The target is a DUF3368 domain-containing protein.

Target sequence: MSRPRLRTVVADTSALVSLAVPRADAAYDTDTAPDPLQYLLTSCDVAVPPEVVAELRDMAQYQDIHGAAAANVLAARTHYTVDDPYERGDTPESRPTFGLDDGETDGIVLANALDVDGFLTDEFGGTNFALIHAVLQGPRIVPTPRLLCDYARNDHMTHEEARTLIETISPHRSWENSPYAAQLLALLE

Starting minibinder sequence: NYLEELMEILKKQFRRLLKLKKNGGDSPSIRRRLKRVSKRIMAAMFALDIEELEEDEEGERRR

Folding the sequences together gives this model.
Amino acid sequence: MSRPRLRTVVADTSALVSLAVPRADAAYDTDTAPDPLQYLLTSCDVAVPPEVVAELRDMAQYQDIHGAAAANVLAARTHYTVDDPYERGDTPESRPTFGLDDGETDGIVLANALDVDGFLTDEFGGTNFALIHAVLQGPRIVPTPRLLCDYARNDHMTHEEARTLIETISPHRSWENSPYAAQLLALLE
Amino acid sequence: NYLEELMEILKKQFRRLLKLKKNGGDSPSIRRRLKRVSKRIMAAMFALDIEELEEDEEGERRR
């Protein structure tokens, strides 16, 4: 094992929604085993800032797969911690200006303050990705396709199951044109 | 790991450019340099992930 196991993470909205897509509603509740959101929430200590919960509540008002996924994340509220990064005394008193959206900024401040193992985000295609790397002070960035590869490698699921999950999520998250996601799929068989 | 060392160098460059931009140096030249460095950071991270997964897969087959 070349890296420490993820025990503690901060997750942003994009990653949680991606993980919730496979079990989002009745159209997706058949043949979708395993449940990657359930595995994350039972295998890691997951924290989110209040802004991520607010974003999920806004999304859950829409009648589409992202809204259904957001609703499932909200329903699992007792399985993650909502921690306000600006009430900790060891963080900035208010949201710093990183040039990222509010949920990403708050997640990074929280991840640095908690010194978590990983920051789960699906922002892996643009200038924002480099900015996240530049302002994180220890946590690894872990995109959902990589997390699913890790689950396959730790025998939580087969390579075929992980590939199917990535392929199921991909059309809803714009991963079809990602060379990174394509390379990960190839490694899964 | 050479890619890990490269990543740290690129992150330092990116932080310096951000500081220059913030401190009144915002210009098309600084924005182009930021974009170039961010592409290199992204490519380096992806390469590290792929190498790590390939090494782990080889180890599994040897069991």

All structures and binding outcomes here are computed, and confirming them would take experiments.

What does L53A do to the starting binder, whose Leu53, in the second helix, rests against target Arg146, Cys149, Arg153 and Leu187?

Prediction: The design is less likely to bind, so the start remains the incumbent, the best design so far and the base for the next. The model finds no reliable placement, perhaps because alanine is too short to fill leucine's space.

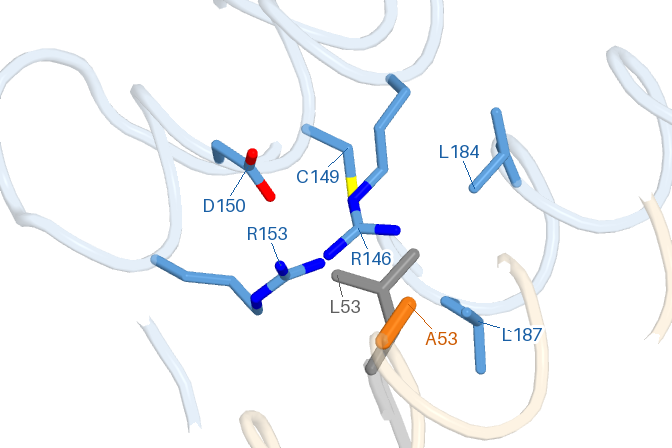
L53A, with the old side chain gray, the new one orange and target residues, including Arg146, Arg153 and Leu187, blue. Each close-up shows one of several predicted models, with close polar atoms joined by dashes; the text follows the consensus of the predictions, so the two can differ.

How does K39P+F46I+E52D fare? In the binder's second helix, Lys39 has no lasting contact, Phe46 meets target Phe124, Phe129 and Tyr180, and Glu52 forms salt bridges with target Arg3 and Arg146.

Prediction: Binding is about as likely as before, and the incumbent stays. Pro39 also lacks a steady partner, Ile46 keeps only Tyr180, and Asp52 touches Arg3 while still bridging to Arg146. New contacts, including binder Met45 against Tyr180, may offset the losses.

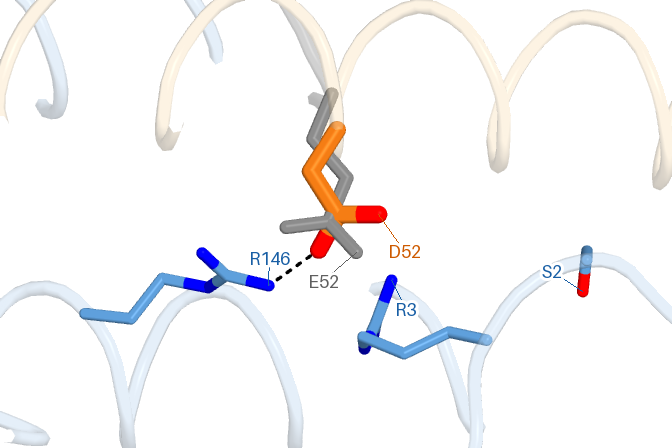
E52D beside target Ser2, Arg3 and Arg146.

What follows from M45I+E52S+E60F? Binder Met45 lies against target Phe129 and His133, Glu52 pairs with the two arginines, and Glu60 grazes target Arg153.

Prediction: The model sees little difference, so nothing is kept. Ile45 retains both partners, Ser52 touches Arg3 without either salt bridge, and Phe60 finds no regular contact. The charge at binder position 52 appears dispensable here.

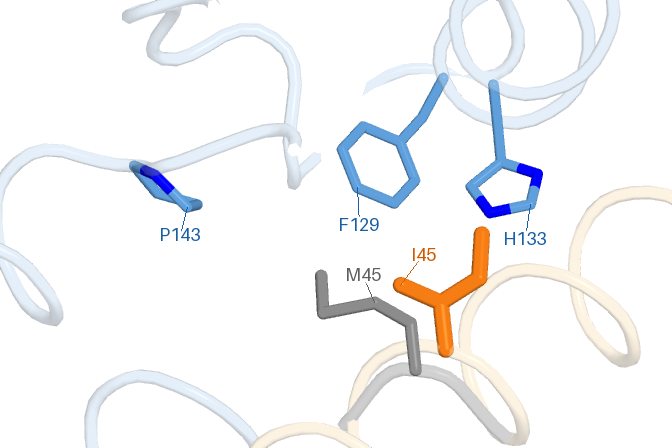
M45I with target Phe129, His133 and Pro143.

What about R15K+D49Q+L53R? Arg15, in the binder's first helix, hydrogen-bonds to the backbone of target Ala134. Binder Asp49 forms a salt bridge with target Arg146 and a hydrogen bond with Tyr180, while binder Leu53 lies against Arg146 and Arg153.

Prediction: This design is far less likely to bind and is dropped. No dependable pose emerges. Removing an acid and adding a positive charge beside target arginines is a plausible cause, though no single substitution can be blamed.

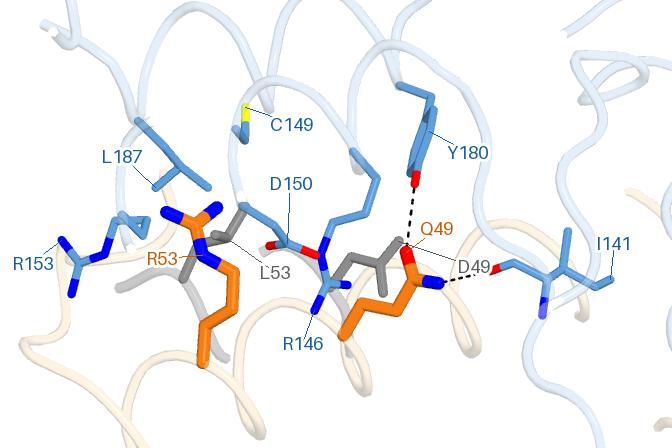
L53R+D49Q among target Arg146, Arg153 and Tyr180.

How does the model judge M42L, where binder Met42 contacts target Gly125 and Phe129?

Prediction: The likelihood of binding is essentially unchanged, as is the incumbent. Leu42 touches target Gly126 and Phe129, while binder Phe46 loses Phe129. One hydrophobic side chain seems to stand in for the other.

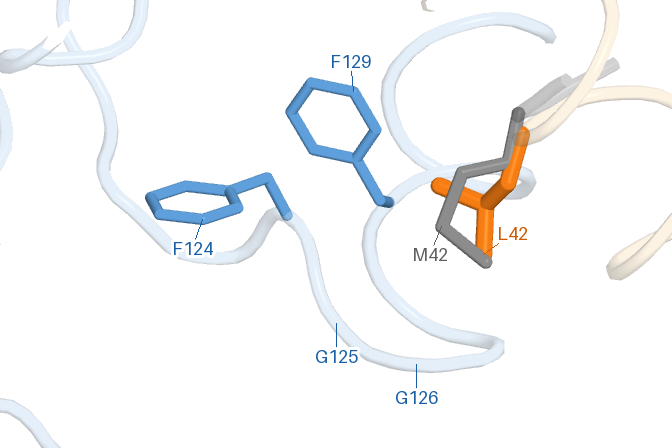
M42L near target Gly125, Gly126 and Phe129.

What comes of I41V+I50Y+D56E? Binder Ile41 sits on target Ala130 and His133, Ile50 on target Gln183, Leu184 and Leu187, and Asp56 forms a salt bridge with target Arg153.

Prediction: Binding becomes less likely, and the design is set aside. The model cannot place it with confidence. Tyrosine may be too bulky for isoleucine's site, but the other substitutions could contribute.

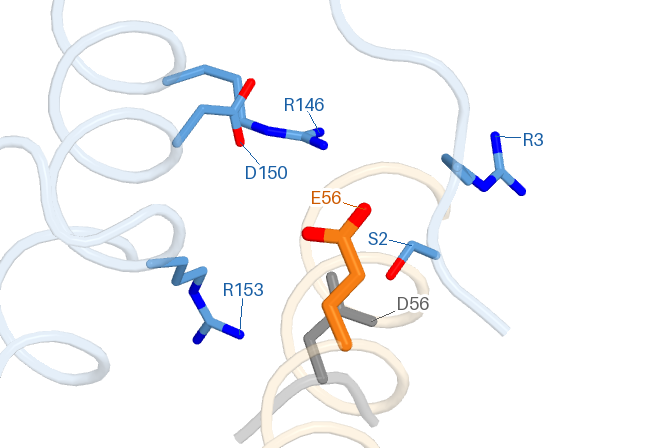
D56E with target Arg3, Arg146 and Arg153.

Where does L48V+E52L+D56Y lead? Binder Leu48 has no persistent contact, while Glu52 and Asp56 between them pair with target Arg3, Arg146 and Arg153.

Prediction: The model rates it less likely to bind, and the incumbent holds. Its pose is uncertain. Losing two acids at once may weaken the attraction to this arginine-rich patch.

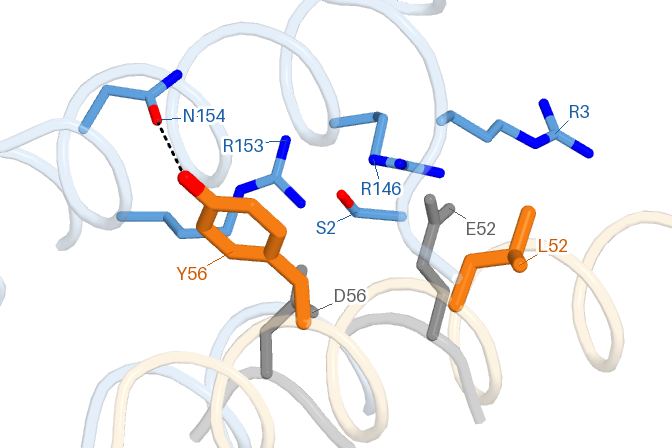
D56Y+E52L near target Arg3, Arg146 and Arg153.

What happens with L53I, at the binder leucine that meets target Arg146, Cys149, Arg153 and Leu187?

Prediction: The design is about equally likely to bind and is not adopted. Ile53 keeps all those partners but Cys149, and binder Lys11 reaches target His133. Set beside the alanine result, this suggests that the site needs hydrophobic bulk but accepts either shape.

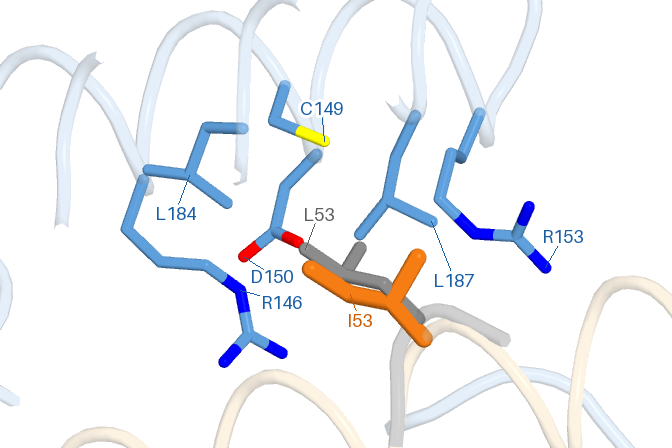
L53I amid target Arg146, Cys149, Arg153 and Leu187.

How does F14Y+S38N+E52S compare? Phe14, in the binder's first helix, covers target Ala130, Leu131 and Ala134. Binder Ser38 brushes target Thr127 and Ala130, and Glu52 holds its salt bridges.

Prediction: The modelled chance of binding hardly moves, and the incumbent remains. Tyr14 loses Ala130, Asn38 hydrogen-bonds to that residue's backbone, and Ser52 hydrogen-bonds to target Arg3 and Arg146. Gains and losses may cancel.

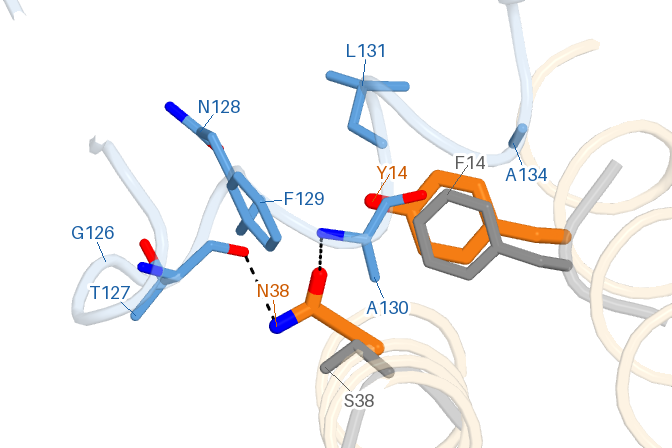
F14Y+S38N beside target Thr127, Ala130, Leu131 and Ala134.

What is the effect of I41F+M42T+L53I? Binder Ile41 contacts target Ala130 and His133, Met42 contacts target Gly125 and Phe129, and Leu53 occupies the site by target Leu187.

Prediction: By the model, this design is more likely to bind, and it becomes the incumbent. Phe41 keeps Ala130 and His133, Thr42 keeps Phe129, and Ile53 meets target Arg146, Arg153 and Leu187. Binder Ile50 gains target Tyr180, though Met45 loses target His133 and Glu52 its bridge to Arg146. Since L53I alone changes little, the larger ring at 41 or the smaller side chain at 42 may matter, but neither is tested alone.

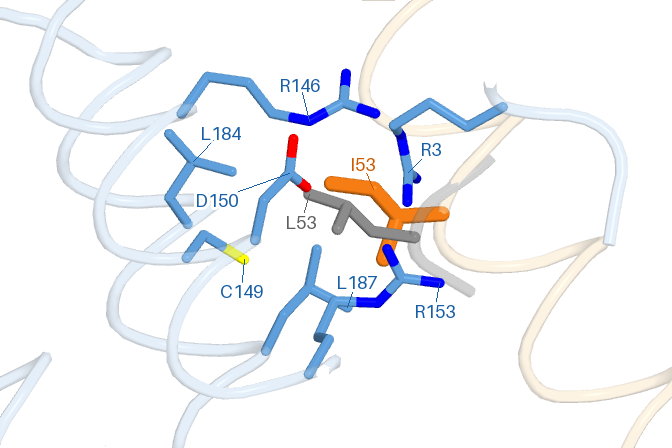
L53I with target Arg146, Arg153 and Leu187.

What does L18M+T42A+F46I bring? Binder Leu18 now only skims target Leu131, Thr42 touches target Phe129, and Phe46 nestles among target Phe124, Phe129 and Tyr180.

Prediction: It is less likely to bind and is discarded. With no trustworthy pose, one can only infer that trimming two neighbors leaves the target's aromatic patch poorly covered.

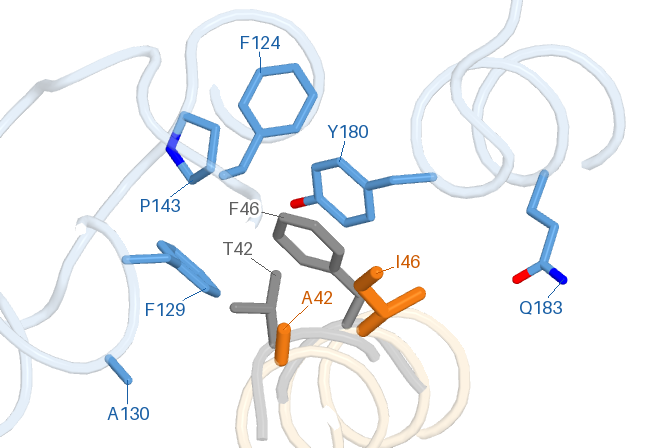
F46I+T42A near target Phe124, Phe129 and Tyr180.

How does I50T+E54F+D56N turn out? Binder Ile50 lies against target Tyr180, Gln183, Leu184 and Leu187, and Glu54 just reaches Leu187. Binder Asp56 now hydrogen-bonds to target Ser2 and pairs with Arg3.

Prediction: The model finds binding less likely, leaving the incumbent in place. It settles on no clear arrangement. Small, polar threonine may suit the target's leucines poorly, although its effect is not isolated.

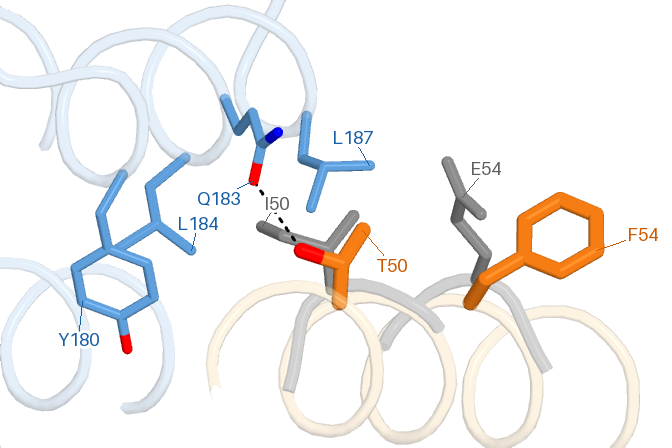
I50T+E54F beside target Tyr180, Gln183, Leu184 and Leu187.

What about E57G, given that binder Glu57 forms a salt bridge with target Arg153?

Prediction: Binding is about as likely either way, and Glu57 stays. Gly57 scarcely reaches Arg153, but the backbone of binder Ile53 hydrogen-bonds to it and binder Glu54 settles onto target Leu187, possibly compensating.

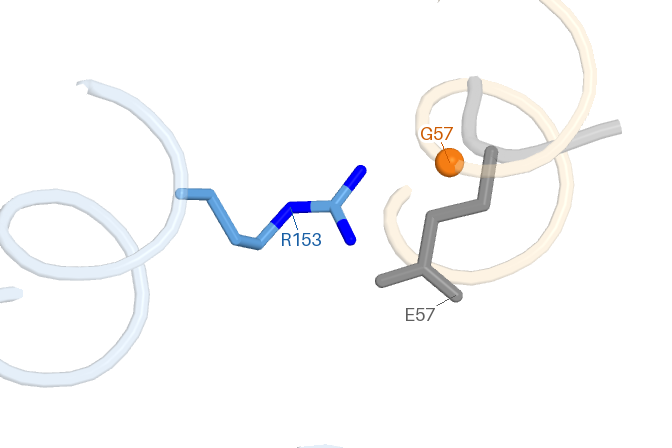
E57G next to target Arg153.

What does F46G do, at the binder ring that meets target Phe124, Phe129 and Tyr180?

Prediction: The design comes out less likely to bind and is not kept. Gly46 makes only faint contact with target Tyr180 and Gln183. Binder Asp49 and Ile50 lose their packing against Tyr180, and Ile50 also loses target Leu184. The ring probably both fills this site and supports its neighbors.

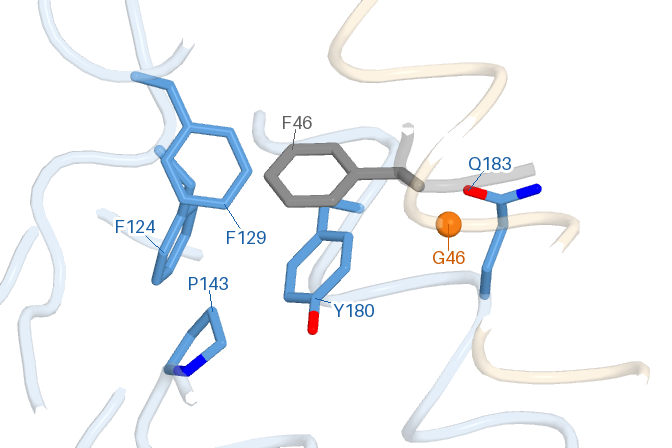
F46G with target Phe124, Phe129, Tyr180 and Gln183.

What does M45Y do, now that binder Met45 rests only on target Phe129?

Prediction: Binding is more likely, and this design takes over as the incumbent. Tyr45 spans target Phe129 and His133, and binder Phe46 gains target Pro143, while binder Asp49 loses its packing against target Arg146. A broad ring may cover the two target rings better than flexible methionine does.

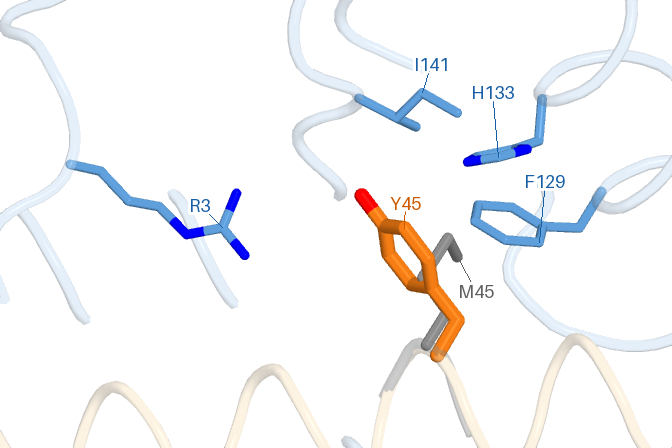
M45Y beside target Phe129, His133 and Ile141.

How does S38A+F46I+D56G fare? Binder Ser38 touches target Thr127, Phe46 meets the target's aromatic patch and Pro143, and Asp56 now hydrogen-bonds to the backbone of target Met1.

Prediction: The combination is less likely to bind, so the incumbent stands. Ala38 lightly brushes target Gly126, Thr127 and Ala130, Ile46 keeps only target Tyr180, and Gly56 grazes target Arg153. Lost aromatic packing may contribute, though an earlier design tolerates F46I, so its cost seems to depend on context.

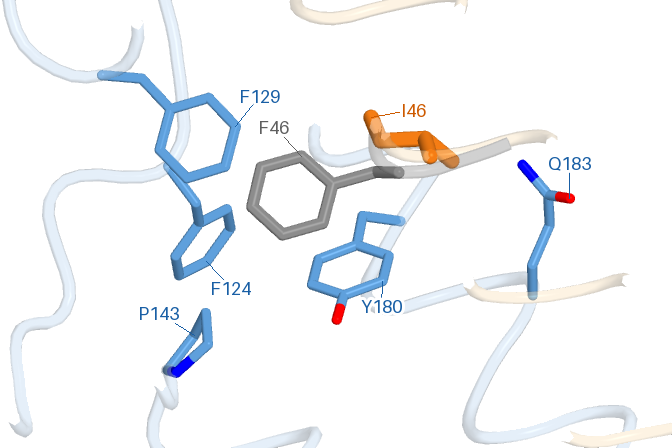
F46I among target Phe124, Phe129, Pro143 and Tyr180.

What comes of S38A alone, where binder Ser38 sits against target Thr127?

Prediction: The model rates it more likely to bind, making it the incumbent. Ala38 keeps Thr127, while binder Thr42 gains contact with target Gly125 and a hydrogen bond to the Gly126 backbone. Small, helix-favoring alanine may let the binder settle against this loop. The preceding setback therefore probably involves F46I, D56G or both.

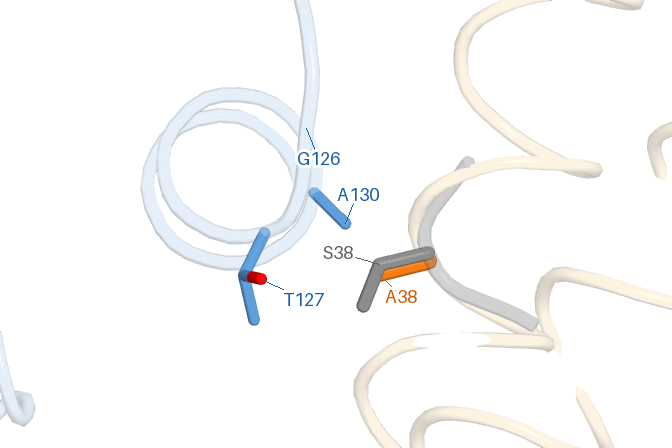
S38A near target Gly126, Thr127 and Ala130.

The best design overall carries S38A+I41F+M42T+M45Y+L53I. It is predicted to be far more likely to bind than the start, with a confidently modelled interface.

Final sequence: NYLEELMEILKKQFRRLLKLKKNGGDSPSIRRRLKRVAKRFTAAYFALDIEEIEEDEEGERRR

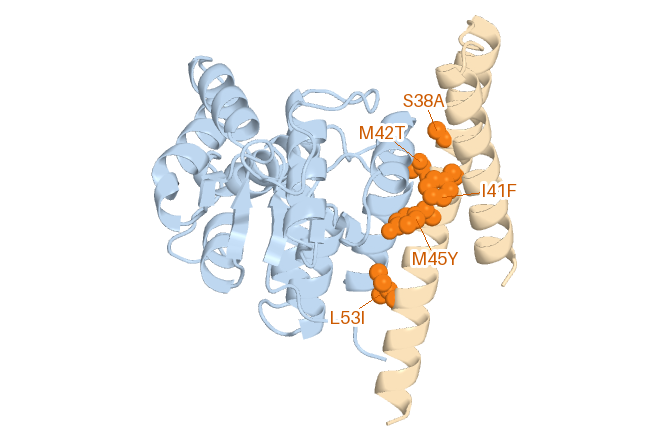
The final complex, with the target pale blue, the binder pale orange and side chains that differ from the start as orange spheres.

For this target, the predictions favor a largely hydrophobic face on the binder's second helix, supported by first-helix Phe14 and Leu18 against target Leu131. Aromatic rings at binder positions 41 and 45 cover target Phe129 and His133, and another at 46 meets target Phe124, Phe129, Pro143 and Tyr180. Beside the target's Gly125 and Gly126 loop, the model prefers alanine at 38, with threonine at 42 supplying a hydrogen bond. Positions 50 and 53 suit sizeable aliphatic side chains against target Leu187. An acid at 49 pairs with target Arg146 and Tyr180, whereas those at 52 and 57 each appear replaceable.

The predictions argue against stripping away the side chain at 46 or 53. Less certainly, since these changes come only in combination, they also disfavor tyrosine or threonine at 50, and removing several acids or adding positive charge opposite the target's arginines.